Biochemist: The target is bacterial adenosylcobinamide kinase: MIFIIGGENQGKLEYLFNISRFKKEDVVDCLNVDGLKAEEILMSNKPVIYNFNNLIKELLVVYDDEEKVKENIKKMIKENRKAVIISNEIGYGIVPIDKFERRYRELTGRICCEIAKESKEVHRVICGIGTIIKGEEND

The starting nanobody, numbered sequentially along its chain, is: QLQLVESGGGLVQAGGSMRLSCAASGSISRYAVGWHRQAPGKQRELVAAIFHEWTDYDDSVKGRFTISRDNTKNTVYLQMNSLKVEDTAVYYCARKDNTGGTVYYYWGQGTQVTVSS

Predicted structure:
């Protein structure tokens, strides 16, 4: 499993295309998904899962239970060990006033830590430039 | 910087097999690594690429060629089976790189593969 993180609009997907042979058809985009689509994505065998933080958000809406969200994502990770997961980093800004947004922020942070543990490589992308923060060192 | 050294080329009869090796002076796991070939008078074309567990092949070699790698040796292999005269070319190992959003390739010197009828 490969995990790619970075701020919104940092060019994370383009970065992946530049270092791999993946194409648009290899990608499932979690942006603007709803509950039925979110569960379909959990069962997807597509190699690239883009905007993964939005999948977490929608699953939290559907299940209203952080432990159930974590359980289903852990199952997906186990069944799709080759996946490339791309997520926005969240939780670096002002703590949200909204209770749901605080739950989402905390849950996403915890899930991303688990994904990073299960990943052989973690890349951080800033302005289209990737840095390996976990995995095999270059020279 | 990164050096790529191909080996394993030579003369082979049509229908035969050959394995190419590409030894890298550094890590090959971060970026797509692959084989390209250039026949006389033709443009260089992608033959096969590998990125972690994922492989990509040109349609003309699917089912006949297999790309693999050994990260402990920083080496990429191209197993070529059922060789045809049309496979005659200089084979180049290449690694993609991304520097500031610009795609670069590191190229080896190439190894000649000649398939006789």
């Amino acid at each position: 499993m490969i995990f790619i993180i970075g701020g919104e609009n940092q060019g994370k997907l383009e970065y992946l295309f530049n270092i791999s042979r993946f194409k648009k058809e290899d990608v499932v985009d979690c942006l603007n998904v709803d509950g039925l689509k979110a569960e379909e994505i959990l069962m997807s065998n597509k190699p690239v899962i883009y905007n993964f933080n939005n999948l977490i958000k929608e699953l939290l809406v559907v299940y209203d239970d952080e432990e159930k969200v974590k359980e289903n994502i852990k199952k997906m990770i186990k069944e799709n060990r080759k996946a490339v997961i791309i997520s926005n980093e969240i939780g670096y800004g002002i703590v949200p006033i909204d209770k749901f947004e605080r739950r989402y922020r905390e849950l996403t942070g915890r899930i991303c830590c688990e994904i990073a543990k299960e990943s052989k490589e973690v890349h951080r992308v800033i302005c289209g430039i990737g840095t390996i923060i976990k995995g095999e060192e270059n020279d | 910087q990164l050096q790529l050294v191909e080996s394993g080329g030579g003369l082979v009869q049509a229908g035969g097999s050959m394995r190419l090796s590409c030894a890298a002076s550094g890590s090959i796991s971060r970026y797509a690594v692959g084989w390209h070939r250039q026949a006389p008078g033709k443009q260089r074309e992608l033959v096969a690429a590998i990125f972690h567990e994922w492989t990509d092949y040109d349609d003309s070699v699917k089912g006949r060629f297999t790309i693999s790698r050994d990260n402990t040796k920083n080496t990429v292999y191209l197993q070529m089976n059922s060789l045809k005269v049309e496979d005659t070319a200089v084979y180049y190992c290449a690694r993609k790189d991304n520097t500031g959003g610009t795609v670069y390739y590191y190229w080896g010197q190439g190894t000649q593969v000649t398939v006789s009828s």

Structural biologist: All structures and outcomes here are computed predictions rather than measurements, and real binding may differ.

Biochemist: What does the first mutation, E53K in CDR2, do?

Structural biologist: It is computed to be strongly unfavorable. The binder's Glu53 rests against target Lys82, so a lysine here plausibly brings charge repulsion. The variant has no reliable pose to confirm that.

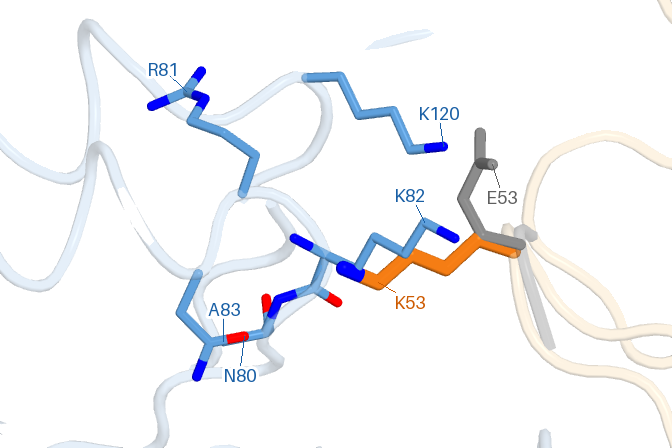
E53K laid onto the earlier pose, with the old side chain gray, the new one orange and target residues, including Lys82 and Lys120, blue. Only one of the repeated predictions is pictured each time, with dashes for its possible hydrogen bonds; only those that persist from model to model count as bonds in the text.

Biochemist: What about W54L in CDR2 with K96Y in CDR3?

Structural biologist: That is a large predicted loss. The binder's Trp54 lies against target Phe22, Pro47 and Lys82, and both it and binder Lys96 hydrogen-bond to the target's backbone. The variant cannot be placed with confidence, and either mutation could be responsible.

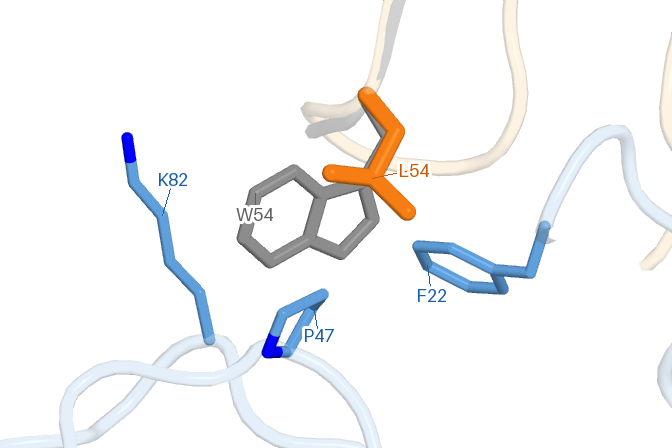
W54L laid onto the earlier pose, beside target Phe22, Pro47 and Lys82.

Biochemist: And F51S, in CDR2?

Structural biologist: Predicted affinity is much lower. The binder's Phe51 sits in a mostly hydrophobic patch formed by target Ile2, Leu16, Ile19, Ser20 and Phe22. Serine is probably too small and polar to fill it, and no dependable pose emerges.

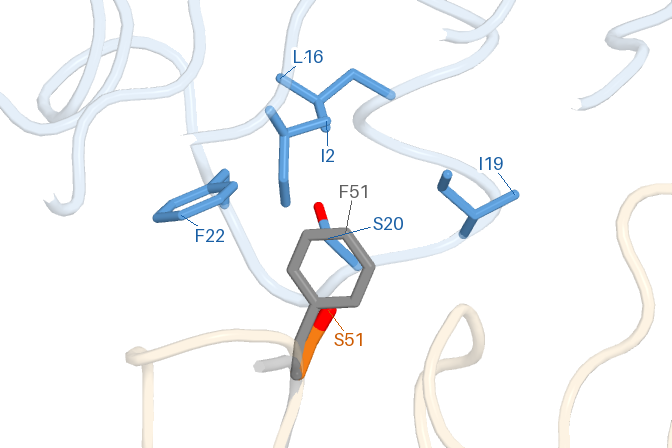
F51S laid onto the earlier pose, among target Ile2, Leu16, Ile19 and Phe22.

Biochemist: How does F51R fare with G100D in CDR3?

Structural biologist: The modelled interface deteriorates sharply, leaving the pose uncertain. The binder's Gly100 only grazes target Ile129, so I suspect the charge introduced into the hydrophobic patch, though this step doesn't separate the mutations.

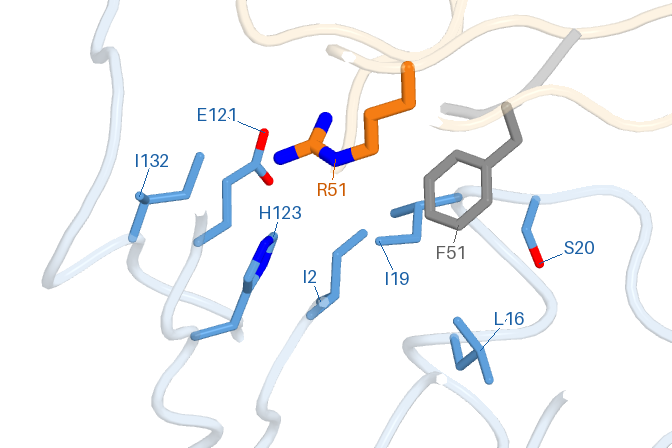
F51R with target Ile2, Leu16, Ile19 and Glu121.

Biochemist: What happens with K96S?

Structural biologist: It brings a large predicted loss. The binder's Lys96 hydrogen-bonds to the backbone of target Phe17 and Ser20. With serine there is no trustworthy pose, so I can't tell what replaces those bonds.

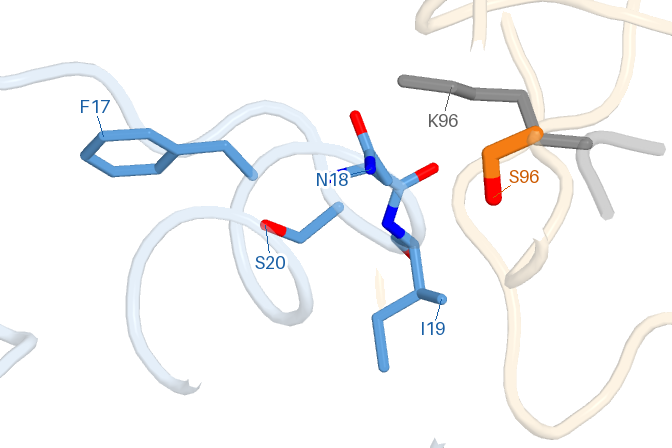
K96S beside the target stretch from Phe17 to Ser20.

Biochemist: And H52Q, in CDR2?

Structural biologist: Predicted affinity is lower. The binder's His52 contacts target Ile2, Lys120 and Glu121, hydrogen-bonding to the glutamate. Glutamine can also form hydrogen bonds, but its placement is unresolved and the cause stays open.

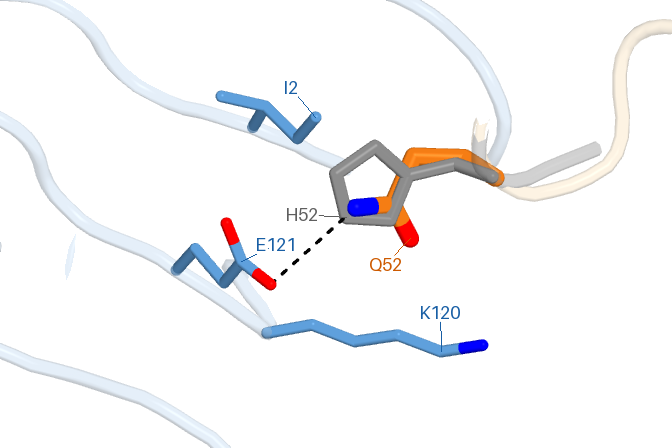
H52Q with target Ile2, Lys120 and Glu121.

Biochemist: What comes of S29R in CDR1 together with W54S?

Structural biologist: The pair is computed to be very unfavorable, with no convincing pose. The binder's Ser29 merely brushes target Glu121, whereas its Trp54 covers target Phe22 and Pro47 with a broad ring that serine seems unlikely to replace.

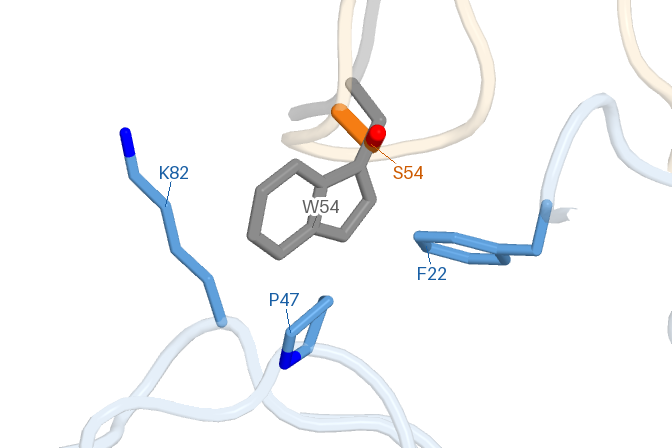
W54S with target Phe22, Pro47 and Lys82.

Biochemist: Back at binder position 53, what does E53S do?

Structural biologist: Predicted affinity is far lower, and the pose is again doubtful. Serine is neutral, so repulsion alone cannot explain both substitutions here. Glutamate's negative charge or its reach toward target Lys82 probably contributes.

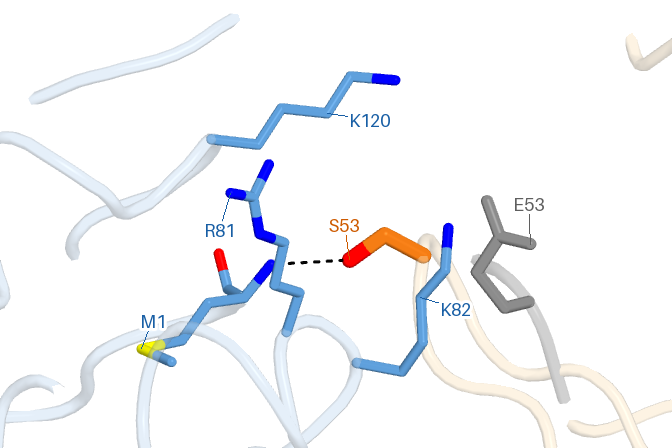
E53S near target Arg81, Lys82 and Lys120.

Biochemist: How about K96T?

Structural biologist: Predicted affinity is about unchanged, so the starting design stays the current lead. Threonine bonds to the backbone of target Ile19 instead of Phe17 and Ser20, while binder Asp56 loses its salt bridge to target Arg21. A long, charged side chain thus seems dispensable, though the contacts don't explain why serine fares so differently.

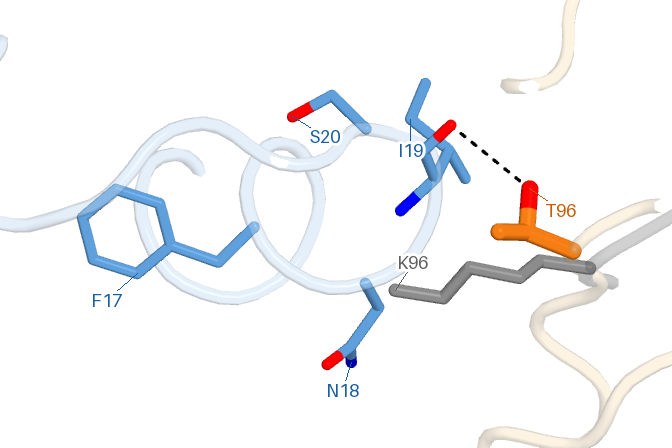
K96T alongside target Phe17, Ile19 and Ser20.

Biochemist: And S29R by itself?

Structural biologist: It is computed to be roughly neutral and isn't kept. Arginine bonds to the backbone of target Glu136 and forms a salt bridge with target Asp139, while binder Arg30 pairs with target Glu137. These additions bring no evident benefit, but the result points to W54S as the cause of the earlier pair's loss.

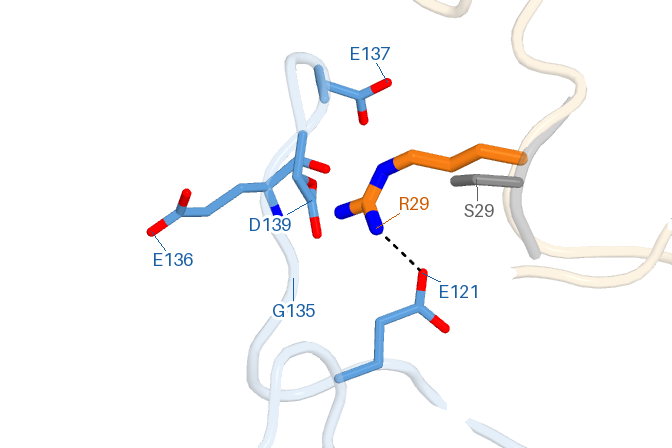
S29R with target Glu121, Glu136, Glu137 and Asp139.

Biochemist: What about F51W with N98D in CDR3?

Structural biologist: The modelled interface improves, and this becomes the current lead. Tryptophan keeps phenylalanine's partners, reaches target Val84 and hydrogen-bonds to the backbone of target Ile19. Binder Asp98 stays against target Asn18 but lacks asparagine's bond to target Gly128, and binder Arg30 gains a bond to target Tyr15. The larger ring may fill the patch better, although this step alone can't assign credit.

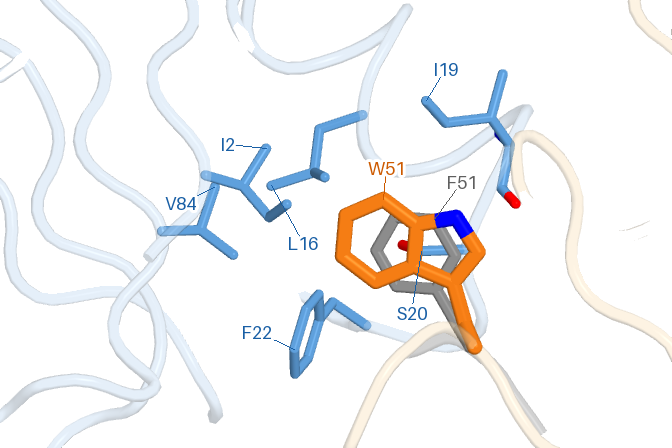
F51W among target Ile2, Leu16, Ile19, Phe22 and Val84.

Biochemist: What does G101Q in CDR3 do to that design?

Structural biologist: There is no appreciable predicted change, and glycine stays. The binder's Gly101 only skims target Asn18, and glutamine finds no lasting partner, which suggests a peripheral position.

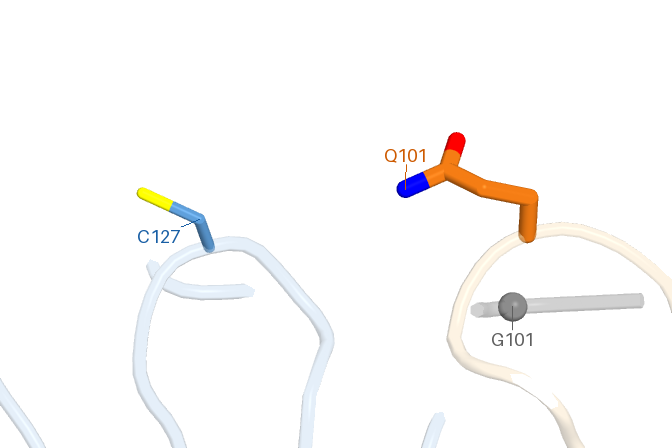
G101Q shown with target Cys127.

Biochemist: And H52N with D98T?

Structural biologist: Predicted affinity holds about level, and neither is carried forward. Binder Asn52 scarcely reaches target Ile2 and Glu121, while binder Thr98 still meets target Asn18 and binder Arg30 switches hydrogen-bond partners. Histidine's bond to Glu121 appears nonessential, at least in this combination.

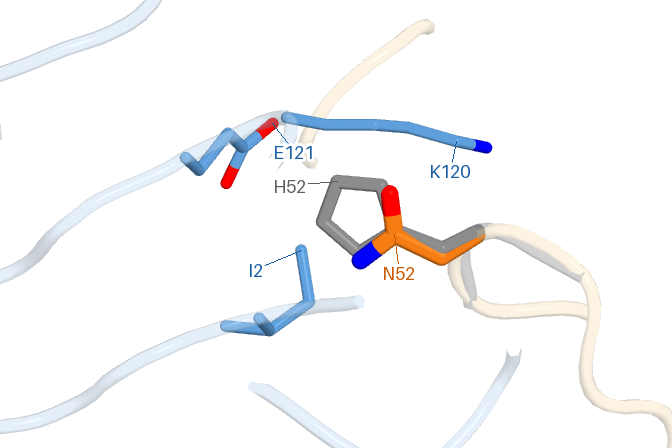
H52N near target Ile2, Lys120 and Glu121.

Biochemist: How does K96R turn out?

Structural biologist: It gives a predicted gain and joins the current lead. Arginine bonds to the backbone of target Asn18 rather than Phe17 and Ser20 and, like lysine, sits near the positive target Arg21. Binder His52 and Tyr105 gain bonds to target Lys120 and Arg21 respectively, while binder Arg30 and Tyr31 lose contacts. The benefit may come from this wider rearrangement.

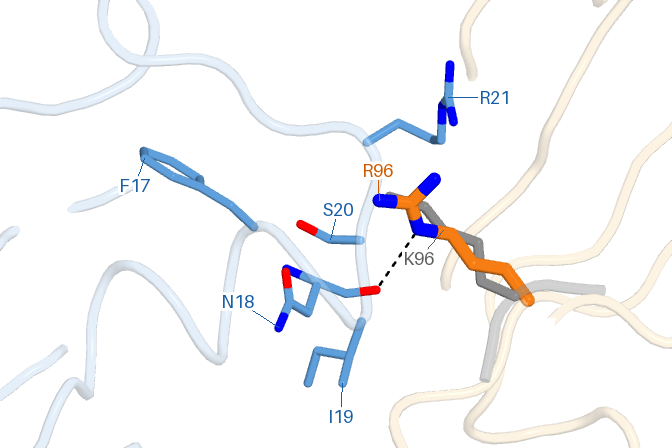
K96R beside the target stretch from Phe17 to Arg21.

Biochemist: What follows from H52R plus W54Y?

Structural biologist: Together they are computed to be unfavorable. Arginine forms a salt bridge with target Glu121 but gives up target Ile2 and Lys120. Tyrosine keeps the backbone bond to target Lys82 and trades target Pro47 for Ile2 and Val84. Meanwhile binder Trp51 loses Val84 and binder Glu53 loses Lys82, so the pair may disturb its neighbors' packing.

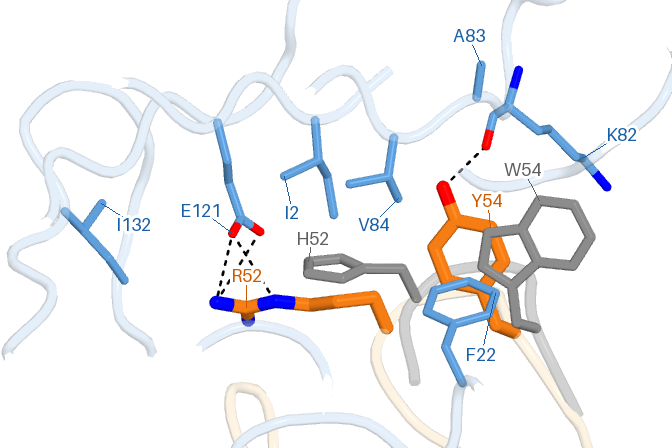
W54Y and H52R with target Ile2, Phe22, Lys82, Val84 and Glu121.

Biochemist: And the reversion W51F?

Structural biologist: Predicted affinity is lower, so tryptophan stays. Phenylalanine loses the contact with target Val84 and the bond to target Ile19, although binder Tyr31 and Ala32 regain contacts with that isoleucine. This isolates position 51 and supports a role for tryptophan's extra surface and hydrogen bonding.

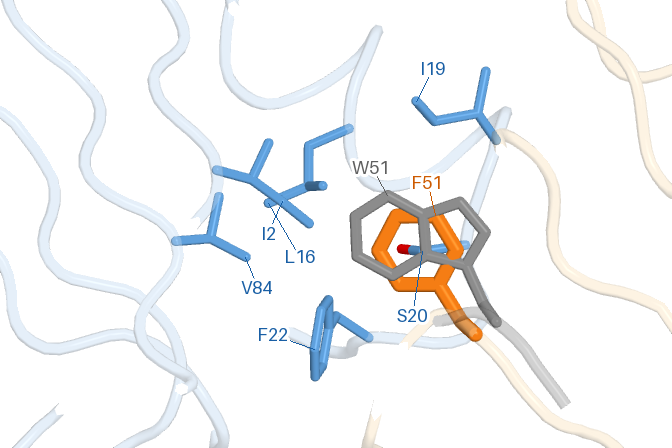
W51F among target Ile2, Ile19, Phe22 and Val84.

Biochemist: What about A49R in CDR2 with D98S?

Structural biologist: The modelled interface deteriorates severely, with no credible pose. Binder Ala49 lies against target Arg21, where arginine could bring crowding and repulsion. Binder Asp98 hydrogen-bonds to target Asn18 in the current lead, however, so its replacement may also matter.

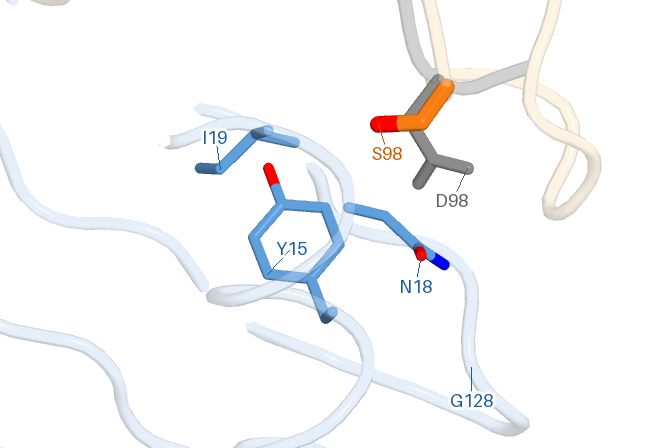
D98S with target Tyr15, Asn18, Ile19 and Gly128.

Biochemist: And A32L, in CDR1?

Structural biologist: Predicted affinity is higher, and the mutation is kept. Alanine touches target Ser20, while leucine also reaches target Arg21. The binder's framework Leu46 now meets that arginine too, although binder Tyr105 loses its bond to it. Added nonpolar packing around the arginine plausibly explains the gain.

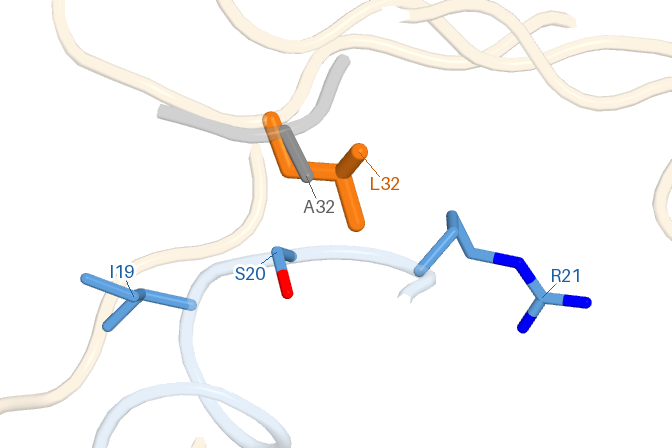
A32L beside target Ile19, Ser20 and Arg21.

Biochemist: Which design comes out best overall?

Structural biologist: The one carrying A32L, F51W, K96R and N98D, a large predicted gain over the start with a confidently modelled interface: QLQLVESGGGLVQAGGSMRLSCAASGSISRYLVGWHRQAPGKQRELVAAIWHEWTDYDDSVKGRFTISRDNTKNTVYLQMNSLKVEDTAVYYCARRDDTGGTVYYYWGQGTQVTVSS

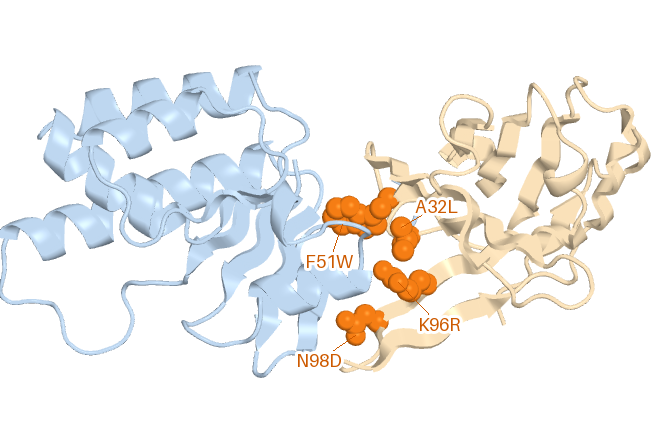
The final complex, with the target pale blue, the binder pale orange and side chains that differ from the start as orange spheres.

Biochemist: So what does this target want from a binder?

Structural biologist: The predictions favor an aromatic core in CDR2, with Trp51 in the target's Ile2, Leu16, Ile19, Phe22 and Val84 patch and Trp54 over target Phe22 and Pro47, each also bonding to the target's backbone. Beside these they favor Glu53 near target Lys82 and Lys120, and histidine over glutamine at 52.

Around target Arg21, the preferred binder offers a nonpolar Leu32, a small Ala49 and an acidic Asp56, though the last is never varied. Arginine does best among the residues tried at binder position 96, bonding in the final design to the backbone of target Asn18 and Ser20. Binder Asp98 has no separately shown benefit, and the mutations at 29 and 101 change little.

The predictions argue against small replacements for the two aromatics, lysine or serine at 53, and serine at 96. Less certainly, since each comes with another mutation, they also disfavor arginine at 49 or 51.